Designing a nanobody against an anti-sigma factor antagonist

The target, an anti-sigma factor antagonist from a Chloroflexota bacterium: MELNIREYKRANVVRVTGRVDASVAPKFEEALQQQVEGGHAHLILEMDGTDYISSAGVRALISAQKALKAKGGAVLLAQPSSRVKEVLDIAGLDALFQTFADTEAALGSV

The starting nanobody: DVQLQASGGGSVQAGGSLRLSCVASQNIRNFLSMGWYRQVPGSQRERVALIVDDLGFYAGSVEGRFTISRDNAKNSIYLQMNNLKPEDSAVYYCRAGGDSYYWGQGTQVTVSS

Residues are numbered sequentially along each chain, not by an antibody scheme. The target site includes helical residues from Ser55 to Lys69 and from Asp89 to Ala91, plus the loop from Gly92 to Leu96. It mixes hydrophobic side chains with charged ones. All structures and effects here come from comparing computed models of the interface, not from measurement.

Every mutation is in the binder, and each candidate is built on the current lead, initially the starting nanobody.

Problem: In CDR1, Arg29 grazes the target's Arg59 and Asn30 has no steady contact. Would R29D with N30D be worth keeping?

Solution: Yes, predicted binding improves, and this becomes the current lead. Both aspartates only brush Arg59, but negative charge probably suits that neighborhood better than positive. The gain comes despite binder Asp53 losing its salt bridge to Arg59 and Leu50 loosening from target Leu93.

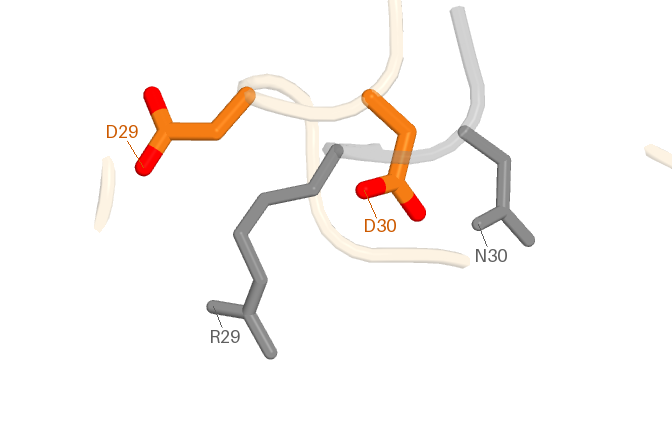
R29D and N30D, with no target residue close enough to draw; close-ups show old side chains gray, new ones orange and target residues blue. In every panel, a dashed line is a polar contact in that particular model; the text counts only contacts that most of the models share.

Problem: Asp29 brushes the target's Arg59, and Arg95 in CDR3 hydrogen-bonds to the backbone of target Ile90. True or false: D29M with R95F strengthens binding.

Solution: False; predicted binding gets much weaker. Met29 gains a backbone hydrogen bond to Arg59, and Phe95 rests on target Ala91 and Gly92. These apparently cannot repay the loss of a negative charge and arginine's hydrogen bond.

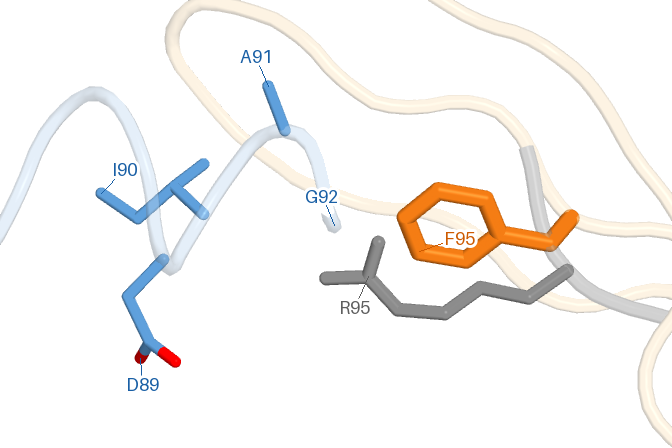
R95F with target Asp89, Ile90, Ala91 and Gly92.

Problem: Asp29 lies near the target's Arg59, while Leu32 in CDR1 nestles against target Ser55, Val58, Arg59, Ala91 and Leu93. Do D29S and L32I leave binding better or worse?

Solution: Worse, the model predicts. Ser29 makes a backbone hydrogen bond to Arg59, but Ile32 no longer packs against that residue. Either the lost charge or isoleucine's different branching could be responsible.

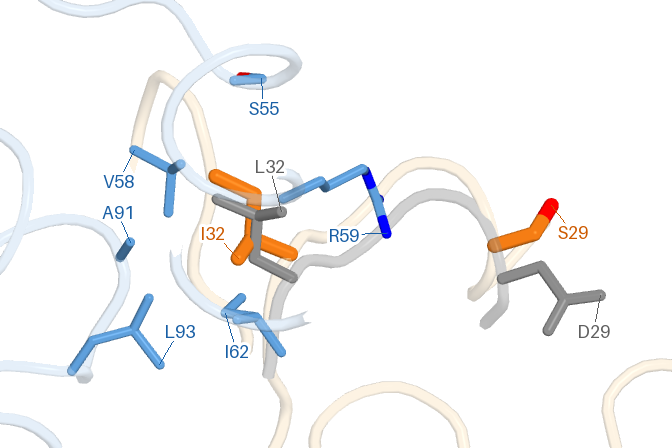
L32I and D29S with target Ser55, Val58, Arg59, Ala91 and Leu93.

Problem: In CDR3, Arg95 hydrogen-bonds to the target's Ile90 backbone and Asp99 to target Ser55. Say whether R95V with D99F raises binding.

Solution: It doesn't; predicted binding falls sharply, and the model finds no reliable placement for the binder. Neither new side chain can form those hydrogen bonds, a plausible cause.

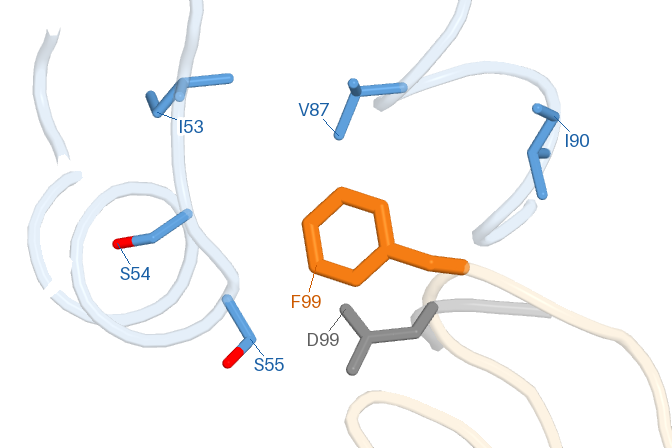
D99F with target Ser54, Ser55, Val87 and Ile90.

Problem: Phe57 in CDR2 lies against the target's Leu96, and Gly97 in CDR3 skims target Ile90 and Ala91. Would F57N with G97Q be worth adopting?

Solution: No, predicted binding declines steeply, with no trustworthy arrangement of the complex. A side chain at 97 may crowd the target or strain CDR3, though the loss of the phenylalanine could contribute.

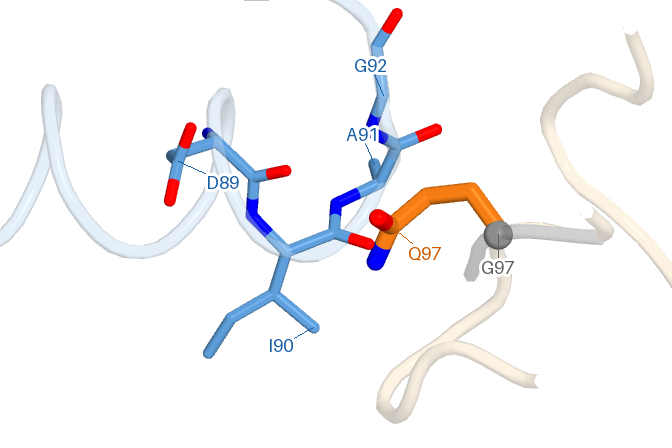
G97Q, laid onto the earlier design's pose, with target Asp89 through Gly92.

Problem: Asp53 in CDR2 now forms a salt bridge with the target's Lys66, and Gly97 sits beside target Ile90 and Ala91. True or false: D53Q with G97I strengthens binding.

Solution: False; binding is predicted to be far weaker, and the binder's position is uncertain. Neutral glutamine cannot keep the salt bridge, and isoleucine may be too bulky for the glycine's place.

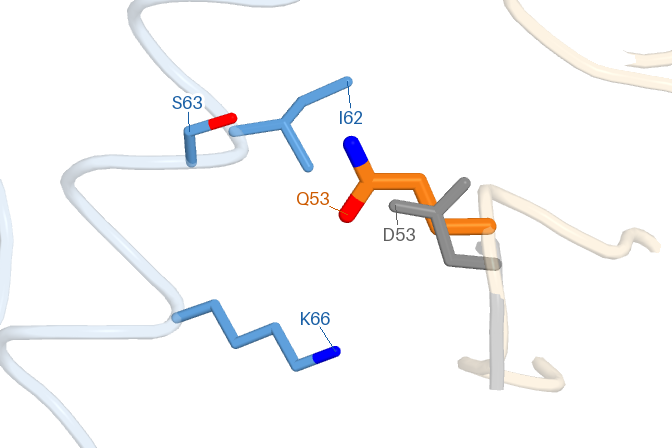
D53Q with target Ile62, Ser63 and Lys66.

Problem: Ser33 in CDR1 hydrogen-bonds to the backbone of the target's Ala91, and Gly98 in CDR3 lightly touches target Ile90 and Ala91. Is binding better or worse with S33T and G98F?

Solution: Much worse, by prediction. Thr33 has no steady contact despite its hydroxyl. Phe98 presses on target Ser55, Val87 and Ala91, while binder Leu32 loses Ala91 and Asp99 loses its bond to Ser55. The ring may be displacing its neighbors.

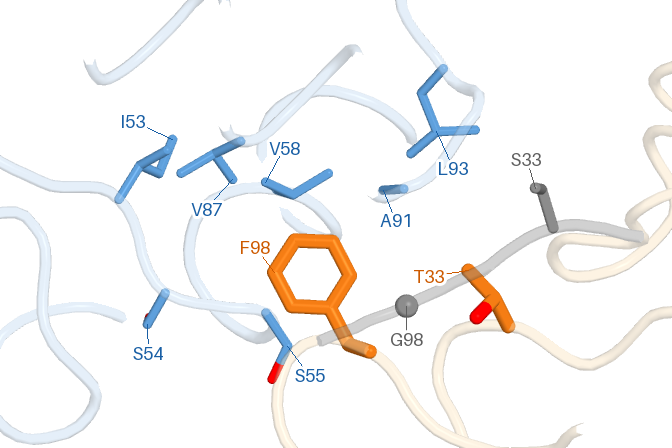
G98F and S33T with target Ser55, Val58, Val87, Ala91 and Leu93.

Problem: Phe57 contacts the target's Leu96, and Gly98 grazes target Ile90 and Ala91. Say whether F57Y with G98H raises binding.

Solution: It doesn't; it lowers predicted binding. Tyr57 keeps the Leu96 contact, but His98 only brushes target Ser55, and binder Leu32 again loses Ala91. Although other contacts form, a ring at 98 is the likelier problem.

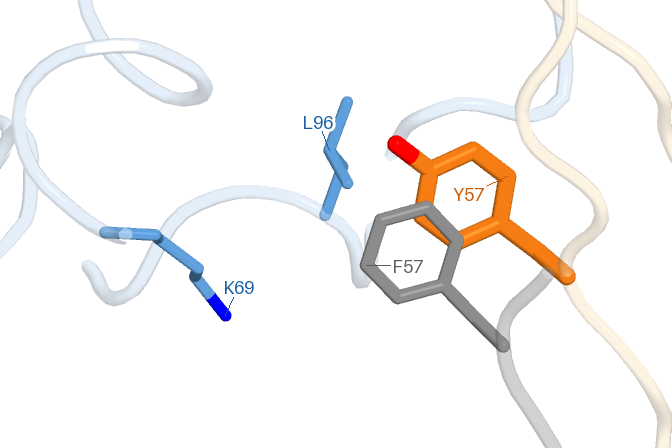
F57Y with target Lys69 and Leu96.

Problem: Leu32 fits against the target's Ser55, Val58, Arg59, Ala91 and Leu93, while Tyr101 in CDR3 just reaches target Ile90. Would L32M with Y101H be worth keeping?

Solution: No, predicted binding drops greatly. His101 keeps the faint contact, but Met32 gives up Arg59 and Leu93, and binder Asp99 loses its bond to Ser55. Leucine's shape seems to fill this patch better.

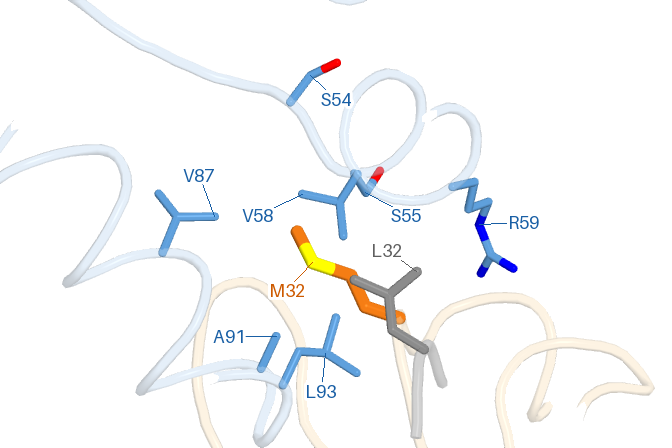
L32M with target Ser55, Val58, Arg59, Ala91 and Leu93.

Problem: Asp53 pairs with the target's Lys66, and Gly97 skims target Ile90 and Ala91. True or false: D53N with G97M strengthens binding.

Solution: False; predicted binding is far weaker, with no dependable docking. Asparagine keeps aspartate's size without its charge, but because Gly97 also changes, the salt bridge's own value remains unclear.

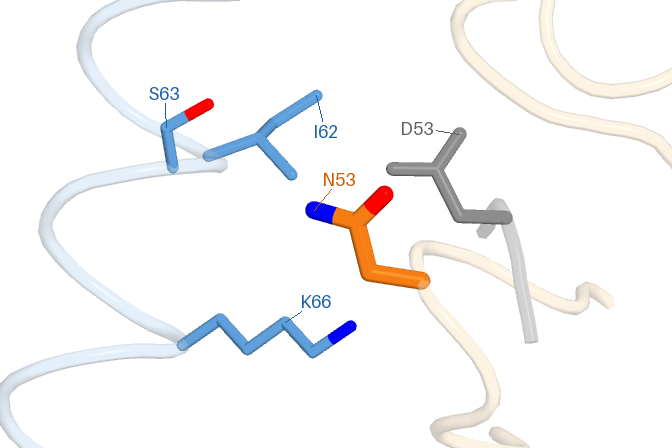
D53N with target Ile62, Ser63 and Lys66.

Problem: Phe57 rests on the target's Leu96, and Gly97 lies near target Ile90 and Ala91. Do F57L and G97N leave binding better or worse?

Solution: Far worse in the model. Leu57 hardly reaches Leu96. Asn97 packs against Ala91 and hydrogen-bonds to its backbone, while binder Leu32 loses that residue. Even a side chain that finds a partner at 97 may disturb the surrounding fit.

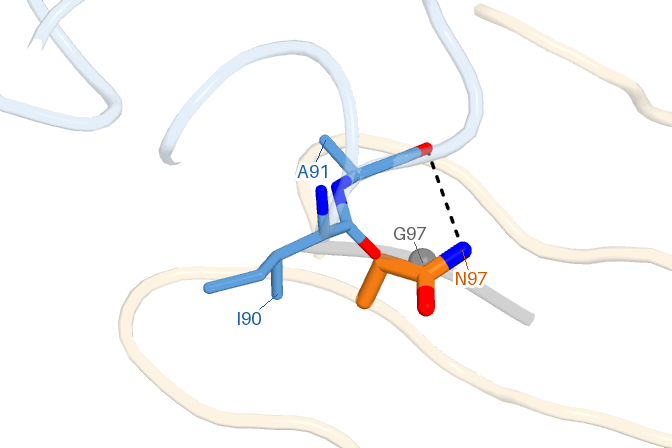
G97N with target Ile90 and Ala91.

Problem: Ser33 bonds to the target's Ala91 backbone, and Leu50 in CDR2 grazes target Gly92 and Leu93. Say whether S33G with L50Y raises binding.

Solution: It doesn't; predicted binding goes down. Gly33 merely brushes Ala91, while Tyr50 takes over bonding to that backbone and lies against Gly92 and Leu93. The replacement bond apparently does not compensate for the serine.

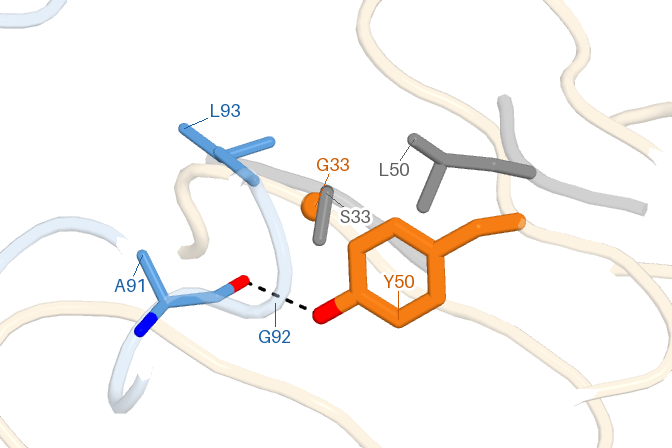
L50Y and S33G with target Ala91, Gly92 and Leu93.

Problem: Phe57 packs against the target's Leu96, and Gly98 skims target Ile90 and Ala91. Would F57K with G98S be worth adopting?

Solution: Yes, predicted binding improves, making this the current lead. Lys57 trades the Leu96 contact for a hydrogen bond to the backbone of target Ala95, and Ser98 keeps the glycine's light contacts. Lysine's long reach may suit this loop, though neither mutation is tested alone.

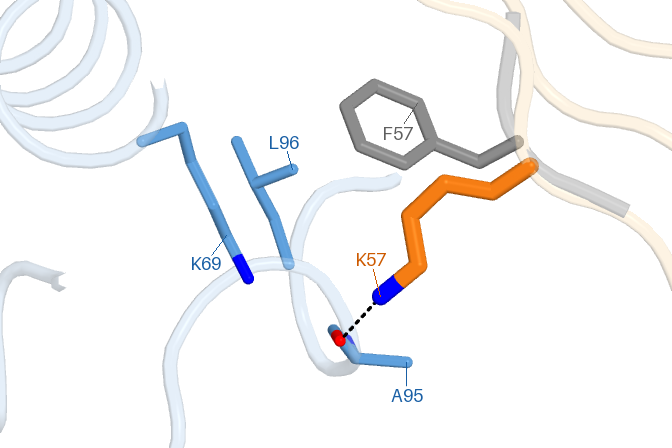
F57K with target Lys69, Ala95 and Leu96.

Problem: Ser33 bonds to the target's Ala91 backbone and now packs against target Leu93, while Ser98 grazes target Ile90 and Ala91. True or false: S33F with S98A strengthens binding.

Solution: False; predicted binding weakens greatly. Phe33 touches Ala91 without the hydrogen bond, and Ala98 only brushes target Ser55. Binder Leu32 loses Ala91 and Arg95 loses Ile90, suggesting that the ring pries the center of the interface apart.

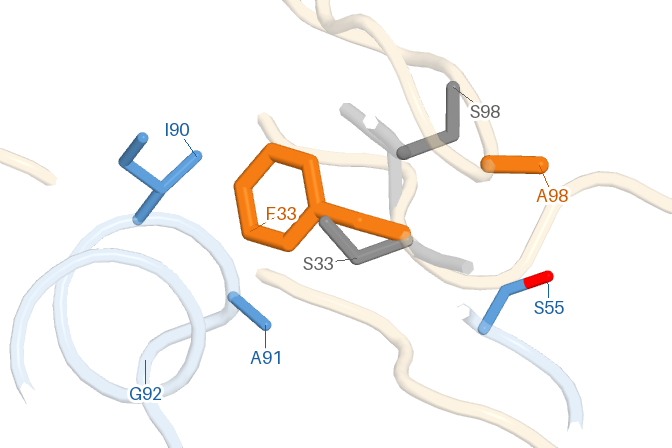
S33F and S98A, with the old binder laid onto the new pose, beside target Ser55, Ile90, Ala91 and Gly92.

Problem: Gly97 and Ser98 both lightly touch the target's Ile90 and Ala91. Is binding better or worse with G97D and S98M?

Solution: Much worse, as predicted by a model that cannot settle on a pose. Added bulk is a likely cause, and aspartate may also be unwelcome beside these nonpolar residues.

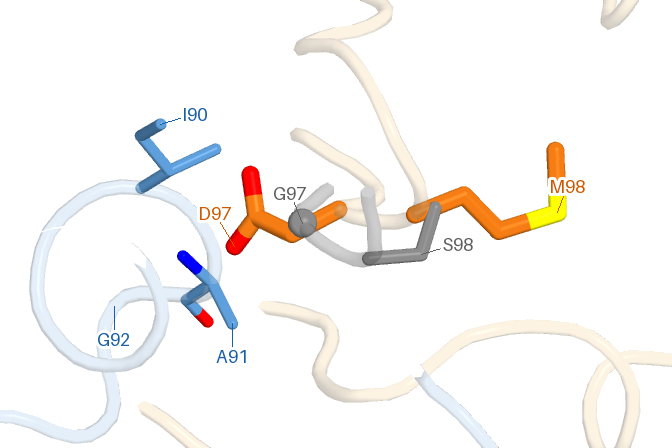
G97D and S98M with target Ile90, Ala91 and Gly92.

Problem: In CDR2, Val52 packs against the target's Ile62, and Gly56 has no steady contact. Say whether V52A with G56T raises binding.

Solution: It does in the prediction, and this becomes the current lead. Ala52 lightly touches target Ile62, Leu93 and Leu96, and Thr56 grazes target Lys69. The larger change is in their binder neighbors: Asp54 now packs against target Lys66, and Leu55 against Gln65 and Lys66. Together the mutations may let CDR2 settle closer to the helix.

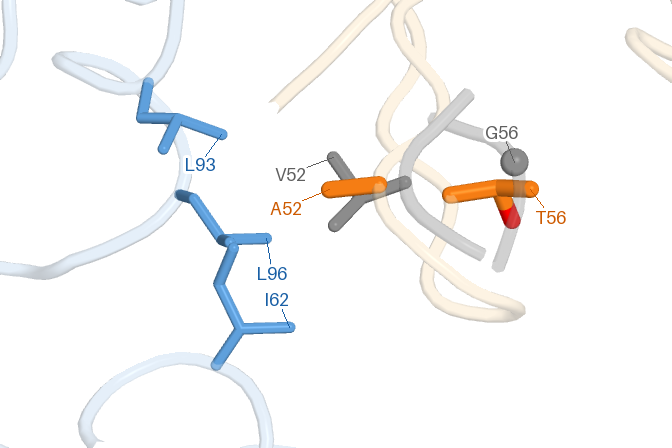
V52A and G56T with target Ile62, Leu93 and Leu96.

Problem: Leu50 grazes the target's Gly92, Ala95 and Leu96, while Leu55 lies against target Gln65, Lys66 and Leu96. Would L50Y with L55S be worth keeping?

Solution: No, predicted binding declines sharply. Tyr50 hydrogen-bonds to the Leu96 backbone, but Ser55 of the binder keeps only a faint touch on Leu96. Lost hydrophobic packing is the probable cost, though tyrosine at 50 may share the blame.

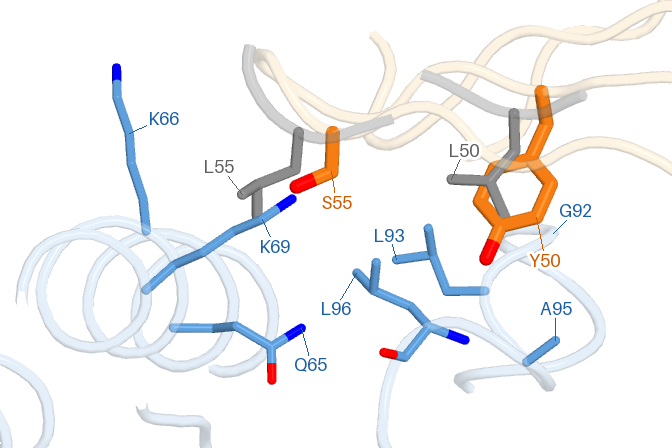
L55S and L50Y with target Gln65, Lys66, Gly92, Ala95 and Leu96.

The best design carries R29D, N30D, V52A, G56T, F57K and G98S. It has a confidently modelled interface and is predicted to bind far better than the start: DVQLQASGGGSVQAGGSLRLSCVASQNIDDFLSMGWYRQVPGSQRERVALIADDLTKYAGSVEGRFTISRDNAKNSIYLQMNNLKPEDSAVYYCRAGSDSYYWGQGTQVTVSS

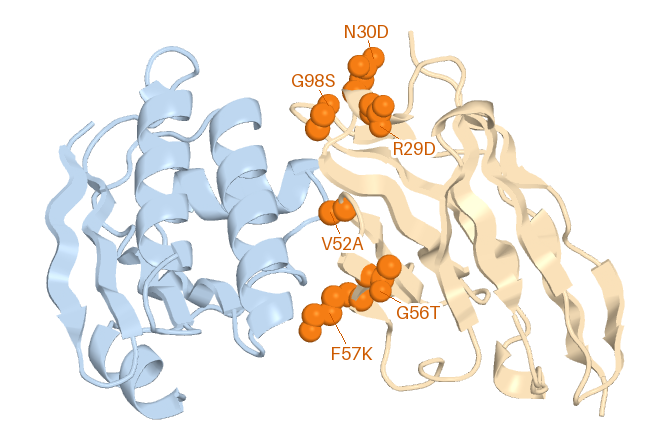
The whole final complex, with the target pale blue, the binder pale orange and side chains that differ from the start as orange spheres.

Because mutations come in pairs, lessons about single positions are inferences. At the center, the predictions favor binder Leu32 against target Ser55, Val58, Arg59 and Ala91, with small, polar Ser33 bonding to the Ala91 backbone. Binder Arg95 supplies hydrogen bonds to the backbone of target Asp89 and Ile90, and hydrophobic Leu55 covers target Gln65, Lys66 and Leu96.

Around this center, they favor complementary charge: binder Asp29 and Asp30 near target Arg59, Asp53 and Asp54 pairing with target Lys66, and framework Arg47 pairing with target Asp94. In CDR2, they prefer a small residue at 52 together with threonine at 56, and accept lysine at 57.

The predictions argue against replacing the binder's Gly97, Leu32, Ser33 or Arg95, against bulky side chains at 98 or tyrosine at 50, and against giving up the acidic residues at 29 and 53. On this target, a new contact seldom appears to repay disturbing the fit around its Ala91.